The starting design is an 81-residue minibinder whose three helices gather around a helical patch on its target, a flavodoxin-like domain-containing protein from Eubacteriales. Every structure and binding outcome described here comes from computational prediction rather than measurement.

Target sequence: MKTAVAYYSLGGTTRSYARAEAKARNADLIELTPKTPYNRFTAFVRGCPEAVKQKAVALDGMPLFVGYDRVVLMAPVWAGYPAPVFNSAVELLPPGTEVEVILVSGSGNSEKSRAKVRLQIKKRGCTLTAQRDIRASR

Starting binder sequence: QRYGPYTKEELERFVAFVREFRRVEEPQRDAEDFDPELFDMILELGRLVERALDPEASDGERARLLARYDAIDRYHLDGSA

Predicted starting complex, target first:
């Protein structure tokens, strides 16, 4: 089974967990970068509203998920939702792909969005096989 | 520093972002995906920073306002660093 770990990270915490996950799975590691970057202020003022609305944002480069049986999507949690780059990644998934979702936060709690993320993956024609949180240590 | 870990220019830009956020989001308040708690909180952060930027604010008042801004900001982006 060919697996990719695809992630977005603002400050590096999610990147560290994504690297460890890819190594543990012997998976390819794919960084997703928004064309208009976030900083701590724009993540709050622009990113949090985009996240709660599950809006996709333009990505830098041309990341592709073709050729993978499974994609593990990793992102930080903003206002209870995955950061907006996560939504962009979902739109890149070929229908029929198996998907795992791993969200990273200080609280370890994304319950506000859990059902909406499940529905989002189903609407993409993908199978959500795991959905969990990592509580990042500080 | 007068503005703690921030520059005046960073705080001014944040206020501008909040004003644009309000202009775009307030007309959408009846939409199904509108989050009133997030909306109110972003506006409150804008007001805190505007008061901290007031040249009439004392150093003590400015420090208190920015500490409250930091606490709210840190809570909502926790784990994003």
């Amino acid at each position: 089974m060919k697996t990719a770990v695809a992630y977005y990270s603002l400050g590096g915490t999610t990147r560290s967990y994504a690297r460890a996950e890819a190594k543990a799975r012997n998976a390819d590691l794919i960084e997703l970068t928004p064309k208009t970057p976030y900083n701590r202020f724009t993540a709050f003022v622009r990113g949090c509203p985009e996240a709660v609305k599950q809006k996709a944002v333009a990505l830098d480069g041309m990341p592709l998920f073709v050729g993978y049986d499974r994609v593990v999507l990793m992102a930080p949690v903003w206002a209870g939702y995955p950061a907006p780059v996560f939504n962009s990644a979902v739109e890149l998934l070929p229908p029929g792909t198996e998907v795992e979702v791993i969200l990273v936060s200080g609280s370890g709690n994304s319950e506000k969005s859990r059902a909406k993320v499940r529905l989002q993956i189903k609407k993409r024609g993908c199978t959500l096989t795991a959905q969990r949180d990592i509580r990042a240590s500080r | 520093q007068r503005y703690g870990p921030y520059t005046k220019e960073e705080l001014e830009r944040f206020v501008a972002f909040v004003r644009e956020f309000r202009r775009v989001e307030e007309p959408q308040r009846d939409a199904e995906d509108f989050d009133p708690e997030l909306f109110d909180m972003i506006l409150e952060l804008g007001r805190l920073v505007e008061r901290a930027l007031d040249p009439e604010a004392s150093d003590g008042e400015r420090a208190r306002l920015l500490a409250r801004y930091d606490a709210i900001d840190r809570y909502h982006l926790d784990g994003s660093a």

The binder's helices cover the target's hydrophobic F41, F44, V45 and P49. Around this patch, binder E25, D35 and D73 form salt bridges with target K53, K112 and R40, respectively, while the binder's tail lies among the target's loops. Each mutant is compared with its parent, the best design so far.

## Position 73

What happens with D to M at position 73, in helix 3?

Result: Predicted binding is essentially unchanged, and the parent stays. Methionine still rests against target F44 but cannot form the salt bridge with target R40. Binder D78 gains contacts with target S105 and S107, which may offset that loss.

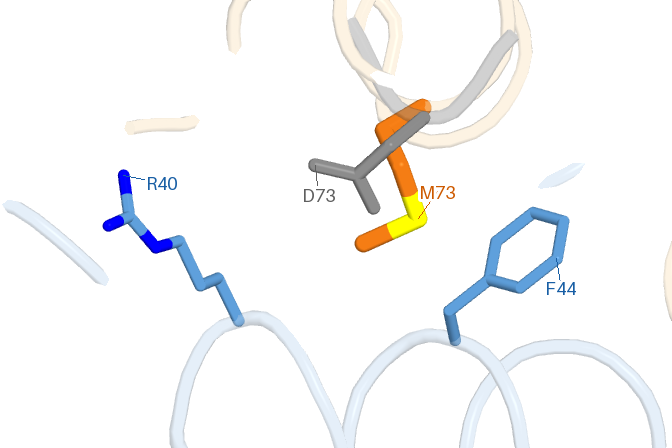
D to M at position 73, with the old side chain gray, the new one orange, and target R40 and F44 blue. These views use one predicted model apiece and draw its polar contacts as dashes; the description keeps to bonds found in a majority of the models.

## Position 14

How does helix 1 respond to F to G at position 14?

Result: The mutation is predicted to be tolerated, but is not kept. Phenylalanine covers target F41 and V45, whereas glycine only grazes F41. Neighbors appear to compensate, as binder V18 meets target V45 and binder I72 meets target F44.

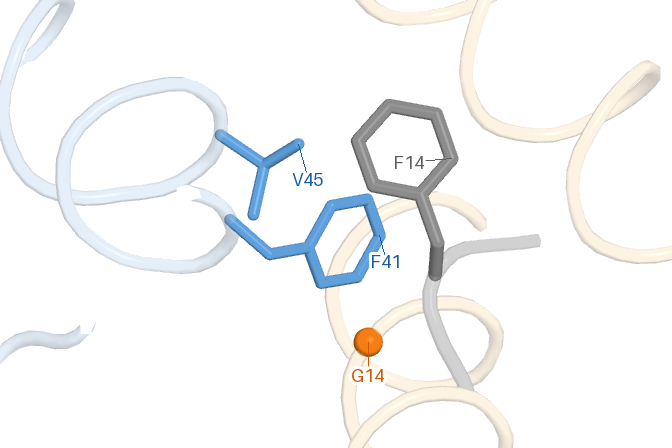
F to G at position 14, beside target F41 and V45.

## Position 13

Does a charge reversal in helix 1, R to E at position 13, matter?

Result: The predicted effect is neutral, so the parent remains. Neither side chain holds a steady contact with the target, which may explain the indifference, although contacts shift elsewhere.

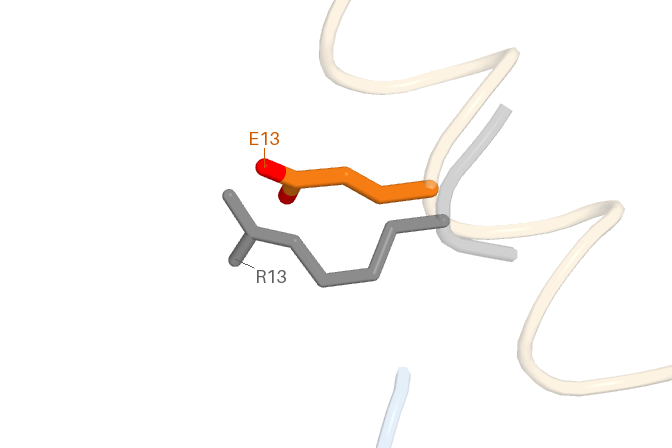
R to E at position 13, with no target residue near enough to show.

## Position 10, tryptophan

What follows from E to W at position 10, in helix 1?

Result: Predicted binding is reduced, and the mutant is dropped. Glutamate lies against target F41, but the tryptophan mutant cannot be placed reliably on the target, so its contacts offer no explanation.

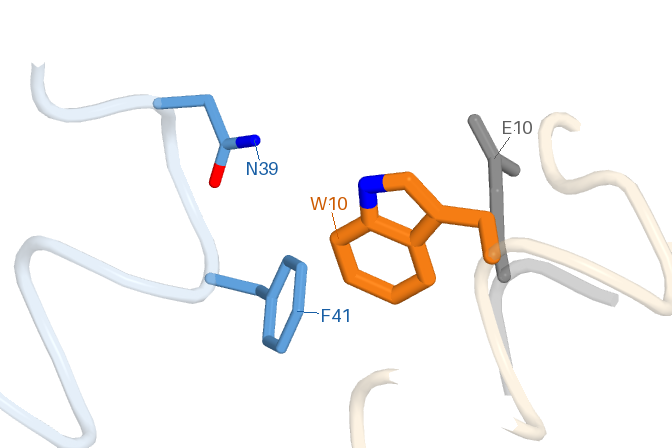
E to W at position 10, near target N39 and F41.

## Position 35, tyrosine

How does the loop before helix 2 take D to Y at position 35?

Result: This mutation is predicted to be damaging and is set aside. Aspartate pairs with target K112, and tyrosine lacks the charge to do so. That is a plausible cause, though the mutant's placement is uncertain.

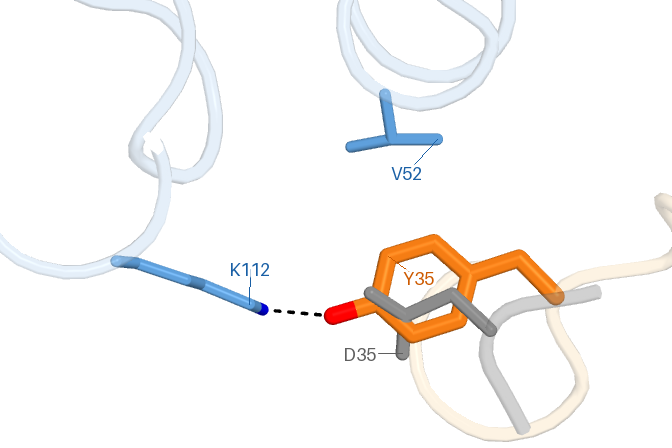
D to Y at position 35, near target V52 and K112.

## Position 79

What does G to F at position 79 do in the tail?

Result: Predicted binding is about the same, and glycine stays. Glycine brushes the target around T13 and G106, while phenylalanine settles against target S107. Binder D78 loses its packing with target G106, so the exchange may be even.

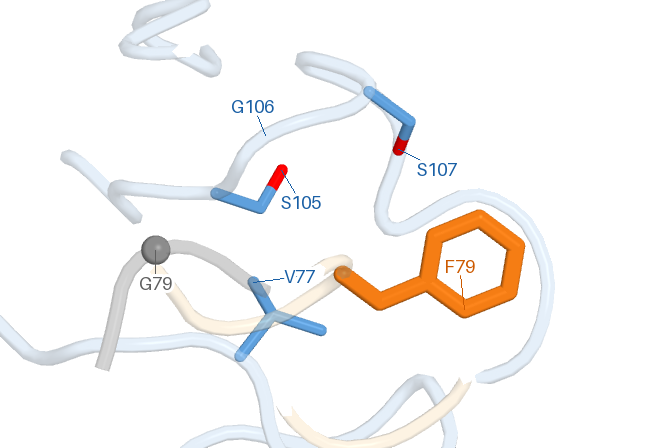
G to F at position 79, with the old binder overlaid on the new pose near target V77, S105, G106 and S107.

## Position 10, tyrosine

How does a different ring fare, with E to Y at position 10?

Result: By the model, this mutant is less likely to bind, so glutamate remains. No trustworthy pose emerges, leaving it unknown whether tyrosine preserves the contact with target F41.

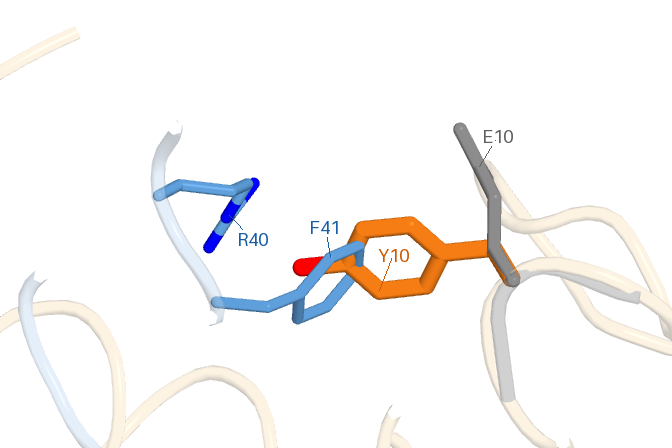
E to Y at position 10, with the mutant overlaid on the parent's pose near target R40 and F41.

## Position 74

What comes of reversing a charge in helix 3, with R to D at position 74?

Result: Predicted binding is improved, and this mutant becomes the parent. Neither residue touches the target steadily here, but target R40 is nearby, so a negative charge may relieve repulsion.

The tail may also contribute. Binder D78 exchanges packing against target G106 for a backbone hydrogen bond, meets target S105 and hydrogen-bonds to target S107. Binder L77, meanwhile, loses contact with target F44.

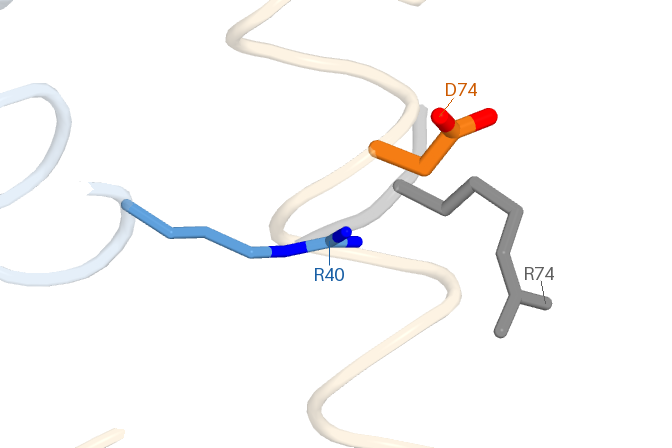
R to D at position 74, near target R40.

## Position 33

What is the effect of D to M at position 33, in the loop before helix 2?

Result: The predicted effect is negative, and aspartate is retained. Both side chains lie against target K53, so the contacts do not explain the difference. An acid may simply suit the lysine's surroundings better.

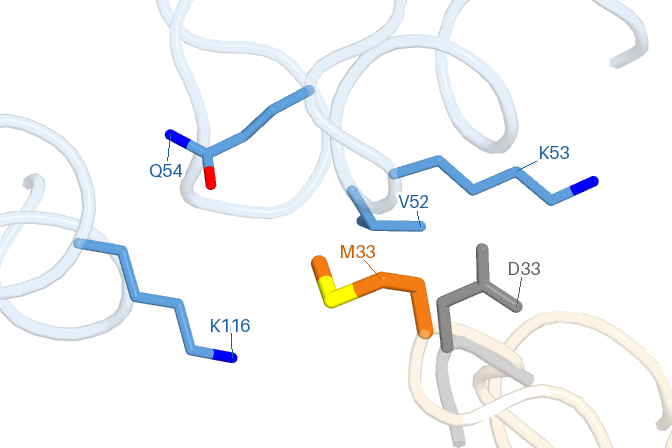
D to M at position 33, with target V52, K53, Q54 and K116.

## Position 25

Does shortening an acid in helix 1, E to D at position 25, change anything?

Result: The mutation is predicted to diminish binding and is not adopted. Both acids form a salt bridge with target K53. Aspartate is one methylene shorter and may reach the lysine with poorer geometry.

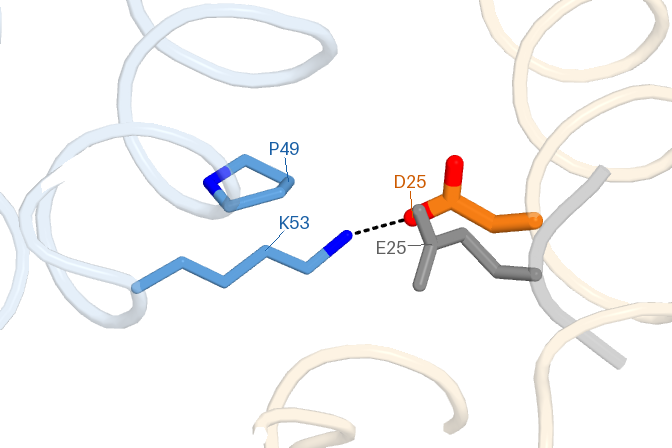
E to D at position 25, beside target P49 and K53.

## Position 10, tryptophan again

With D74 in the binder, how does E to W at position 10 fare?

Result: Predicted binding is again reduced, and the parent stands. Where glutamate contacts target F41, tryptophan once more yields no dependable arrangement to interpret.

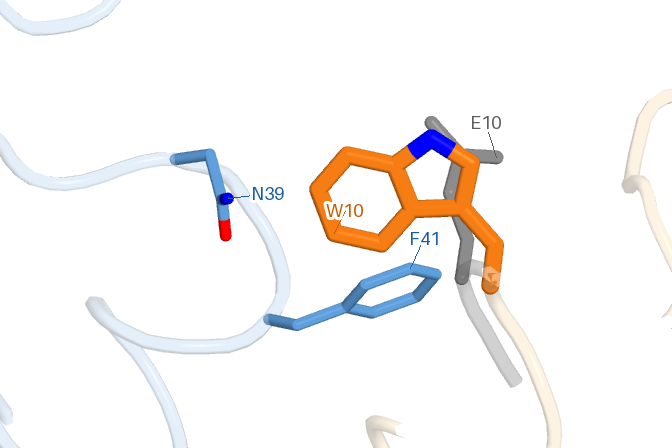
E to W at position 10, shown with target N39 and F41.

## Position 10, arginine

What about the opposite charge, E to R at position 10?

Result: The mutation is predicted to be damaging and is discarded. Arginine only skims target F41, against which glutamate packs. Tryptophan, tyrosine and arginine all add bulk and remove a negative charge, so either property could matter.

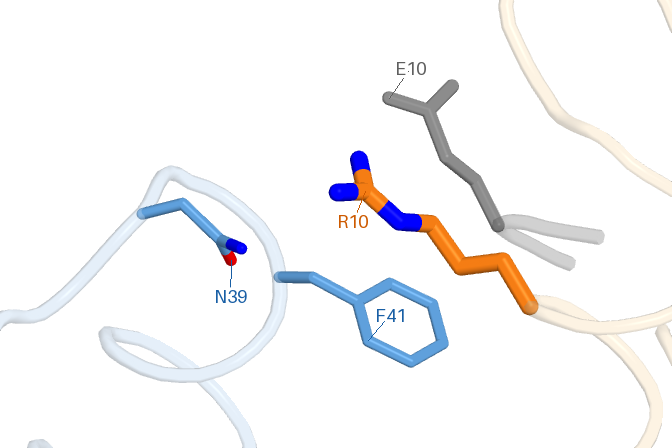
E to R at position 10, near target N39 and F41.

## Position 17

How does helix 1 take a polar residue, with F to Q at position 17?

Result: Predicted binding is greatly improved, making this the new parent. Phenylalanine contacts target T42 and V45, while glutamine keeps only V45. A lost contact does not explain so large a gain; perhaps the rigid ring fits awkwardly where a flexible side chain can adjust.

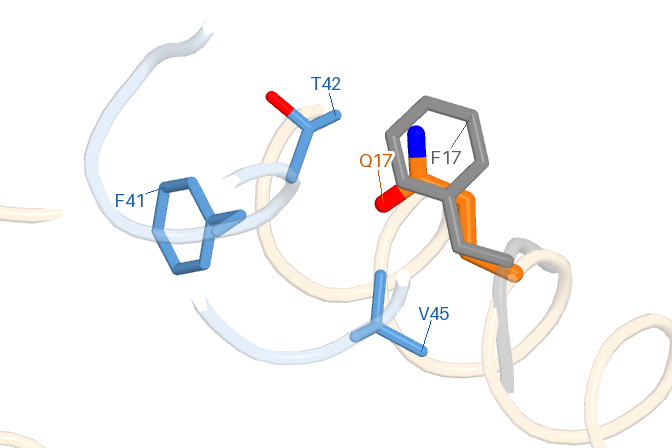
F to Q at position 17, beside target F41, T42 and V45.

## Position 35, tryptophan

What does D to W at position 35 bring?

Result: The model makes this mutant less likely to bind, so aspartate stays. Tryptophan lies across target P49, V52 and K53, but the salt bridge to target K112 disappears, and binder D33 loses contact with target K53. Together with the tyrosine mutant, this suggests that charge is worth more here than aromatic surface.

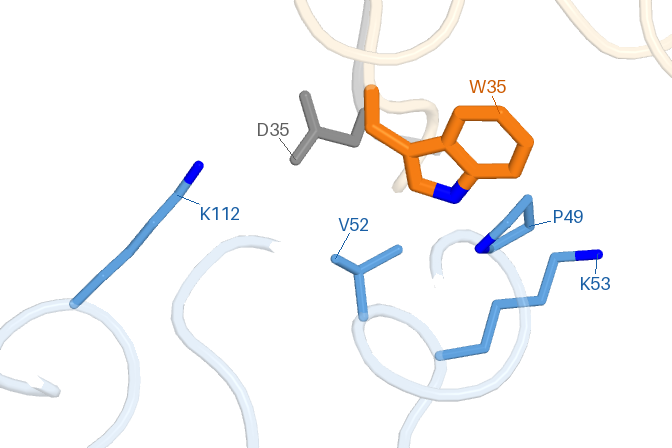
D to W at position 35, with target P49, V52, K53 and K112.

## Position 73, methionine again

Now that the binder carries Q17 and D74, what does D to M at position 73 do?

Result: It is predicted to boost binding and is carried forward. Methionine replaces the salt bridge to target R40 with packing against target R40, F41 and F44. Binder A81 gains backbone hydrogen bonds with target G12 and T13, while binder Y6 releases target R40 and binder Q17 releases target V45.

The same mutation is neutral in the starting design, so context matters. Possibly the neighboring binder D74 makes an acid at position 73 dispensable, though no mutant isolates its role from that of Q17.

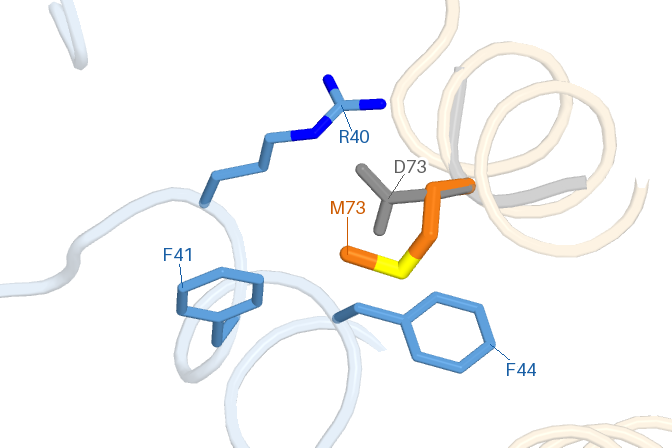
D to M at position 73, against target R40, F41 and F44.

## Position 45

What happens when helix 2 receives L to A at position 45?

Result: The predicted effect is strongly positive, and the mutant takes over as parent. Alanine still touches target F44, and binder I72 now reaches that ring too. The smaller side chain may let it seat more comfortably between the binder's helices.

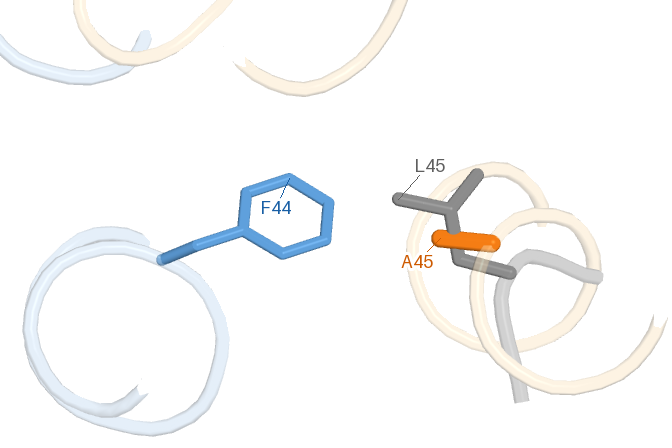
L to A at position 45, beside target F44.

## Position 21

How does trimming helix 1, with F to A at position 21, turn out?

Result: Predicted binding is about unchanged, and phenylalanine is kept. Alanine holds on to target V45 but loses target P49. Binder E25 picks up that proline and binder Q28 hydrogen-bonds to target K53, perhaps making up the difference.

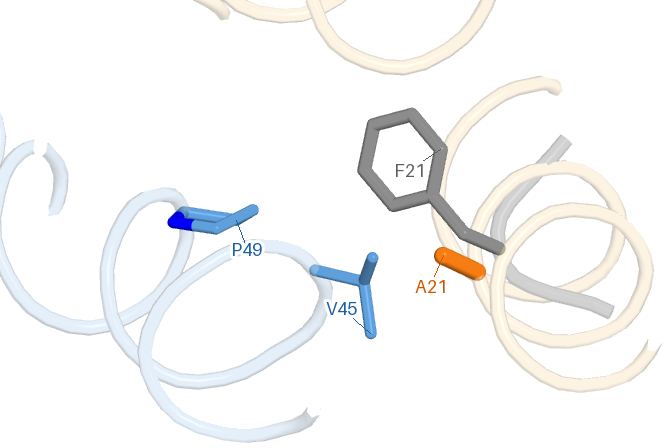
F to A at position 21, near target V45 and P49.

## Position 73, tryptophan

What is the effect of M to W at position 73?

Result: The mutation is predicted to be tolerated, without displacing the parent. Tryptophan preserves the packing against target R40 and F44 and adds a hydrogen bond to that arginine's backbone. Binder Y6 also gains contacts with target R40, but losses, including the parent's salt bridge from binder D74 to that arginine, may cancel the benefit.

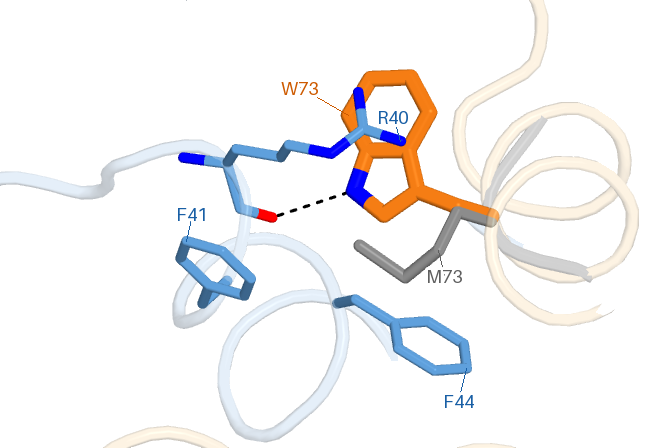
M to W at position 73, with target R40, F41 and F44.

## What the predictions favor

The best design overall is: QRYGPYTKEELERFVAQVREFRRVEEPQRDAEDFDPELFDMILEAGRLVERALDPEASDGERARLLARYDAIMDYHLDGSA

It combines F to Q at position 17, L to A at position 45, D to M at position 73 and R to D at position 74. Its predicted binding is greatly improved over the start, and its interface is modelled with confidence.

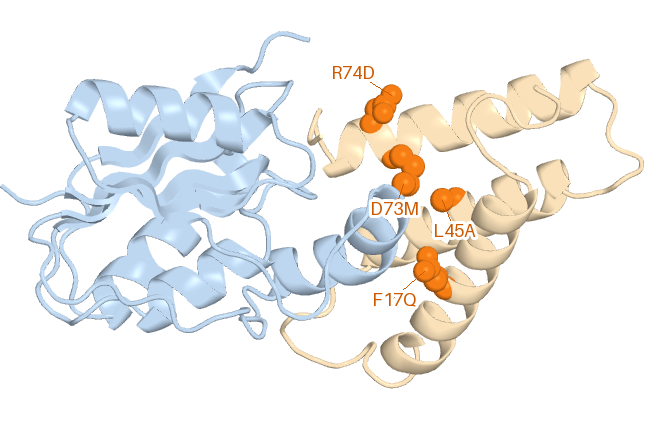
The final complex, with the target pale blue, the binder pale orange and side chains that differ from the start as orange spheres.

The predictions favor a hydrophobic cradle for target F44, lined by binder I42, A45, I72, M73, H76 and L77. Position 45 does much better with alanine than leucine, while position 73 accepts methionine or tryptophan in the final setting. Binder Y6, F14 and Y69 cover target F41, and binder F21 and L38 cover target P49, although the rings at positions 14 and 21 are each dispensable where tested. Position 17 strongly prefers glutamine to phenylalanine.

Around this core, the predictions favor acids facing the target's basic residues: binder E25 and D33 by target K53, binder D35 by target K112, and binder D74 by target R40. In the tail, binder D78 and A81 hydrogen-bond to the target's loops. The changes to avoid are aromatics or arginine in place of binder E10, a shorter acid at position 25, methionine at position 33 and aromatic rings at position 35.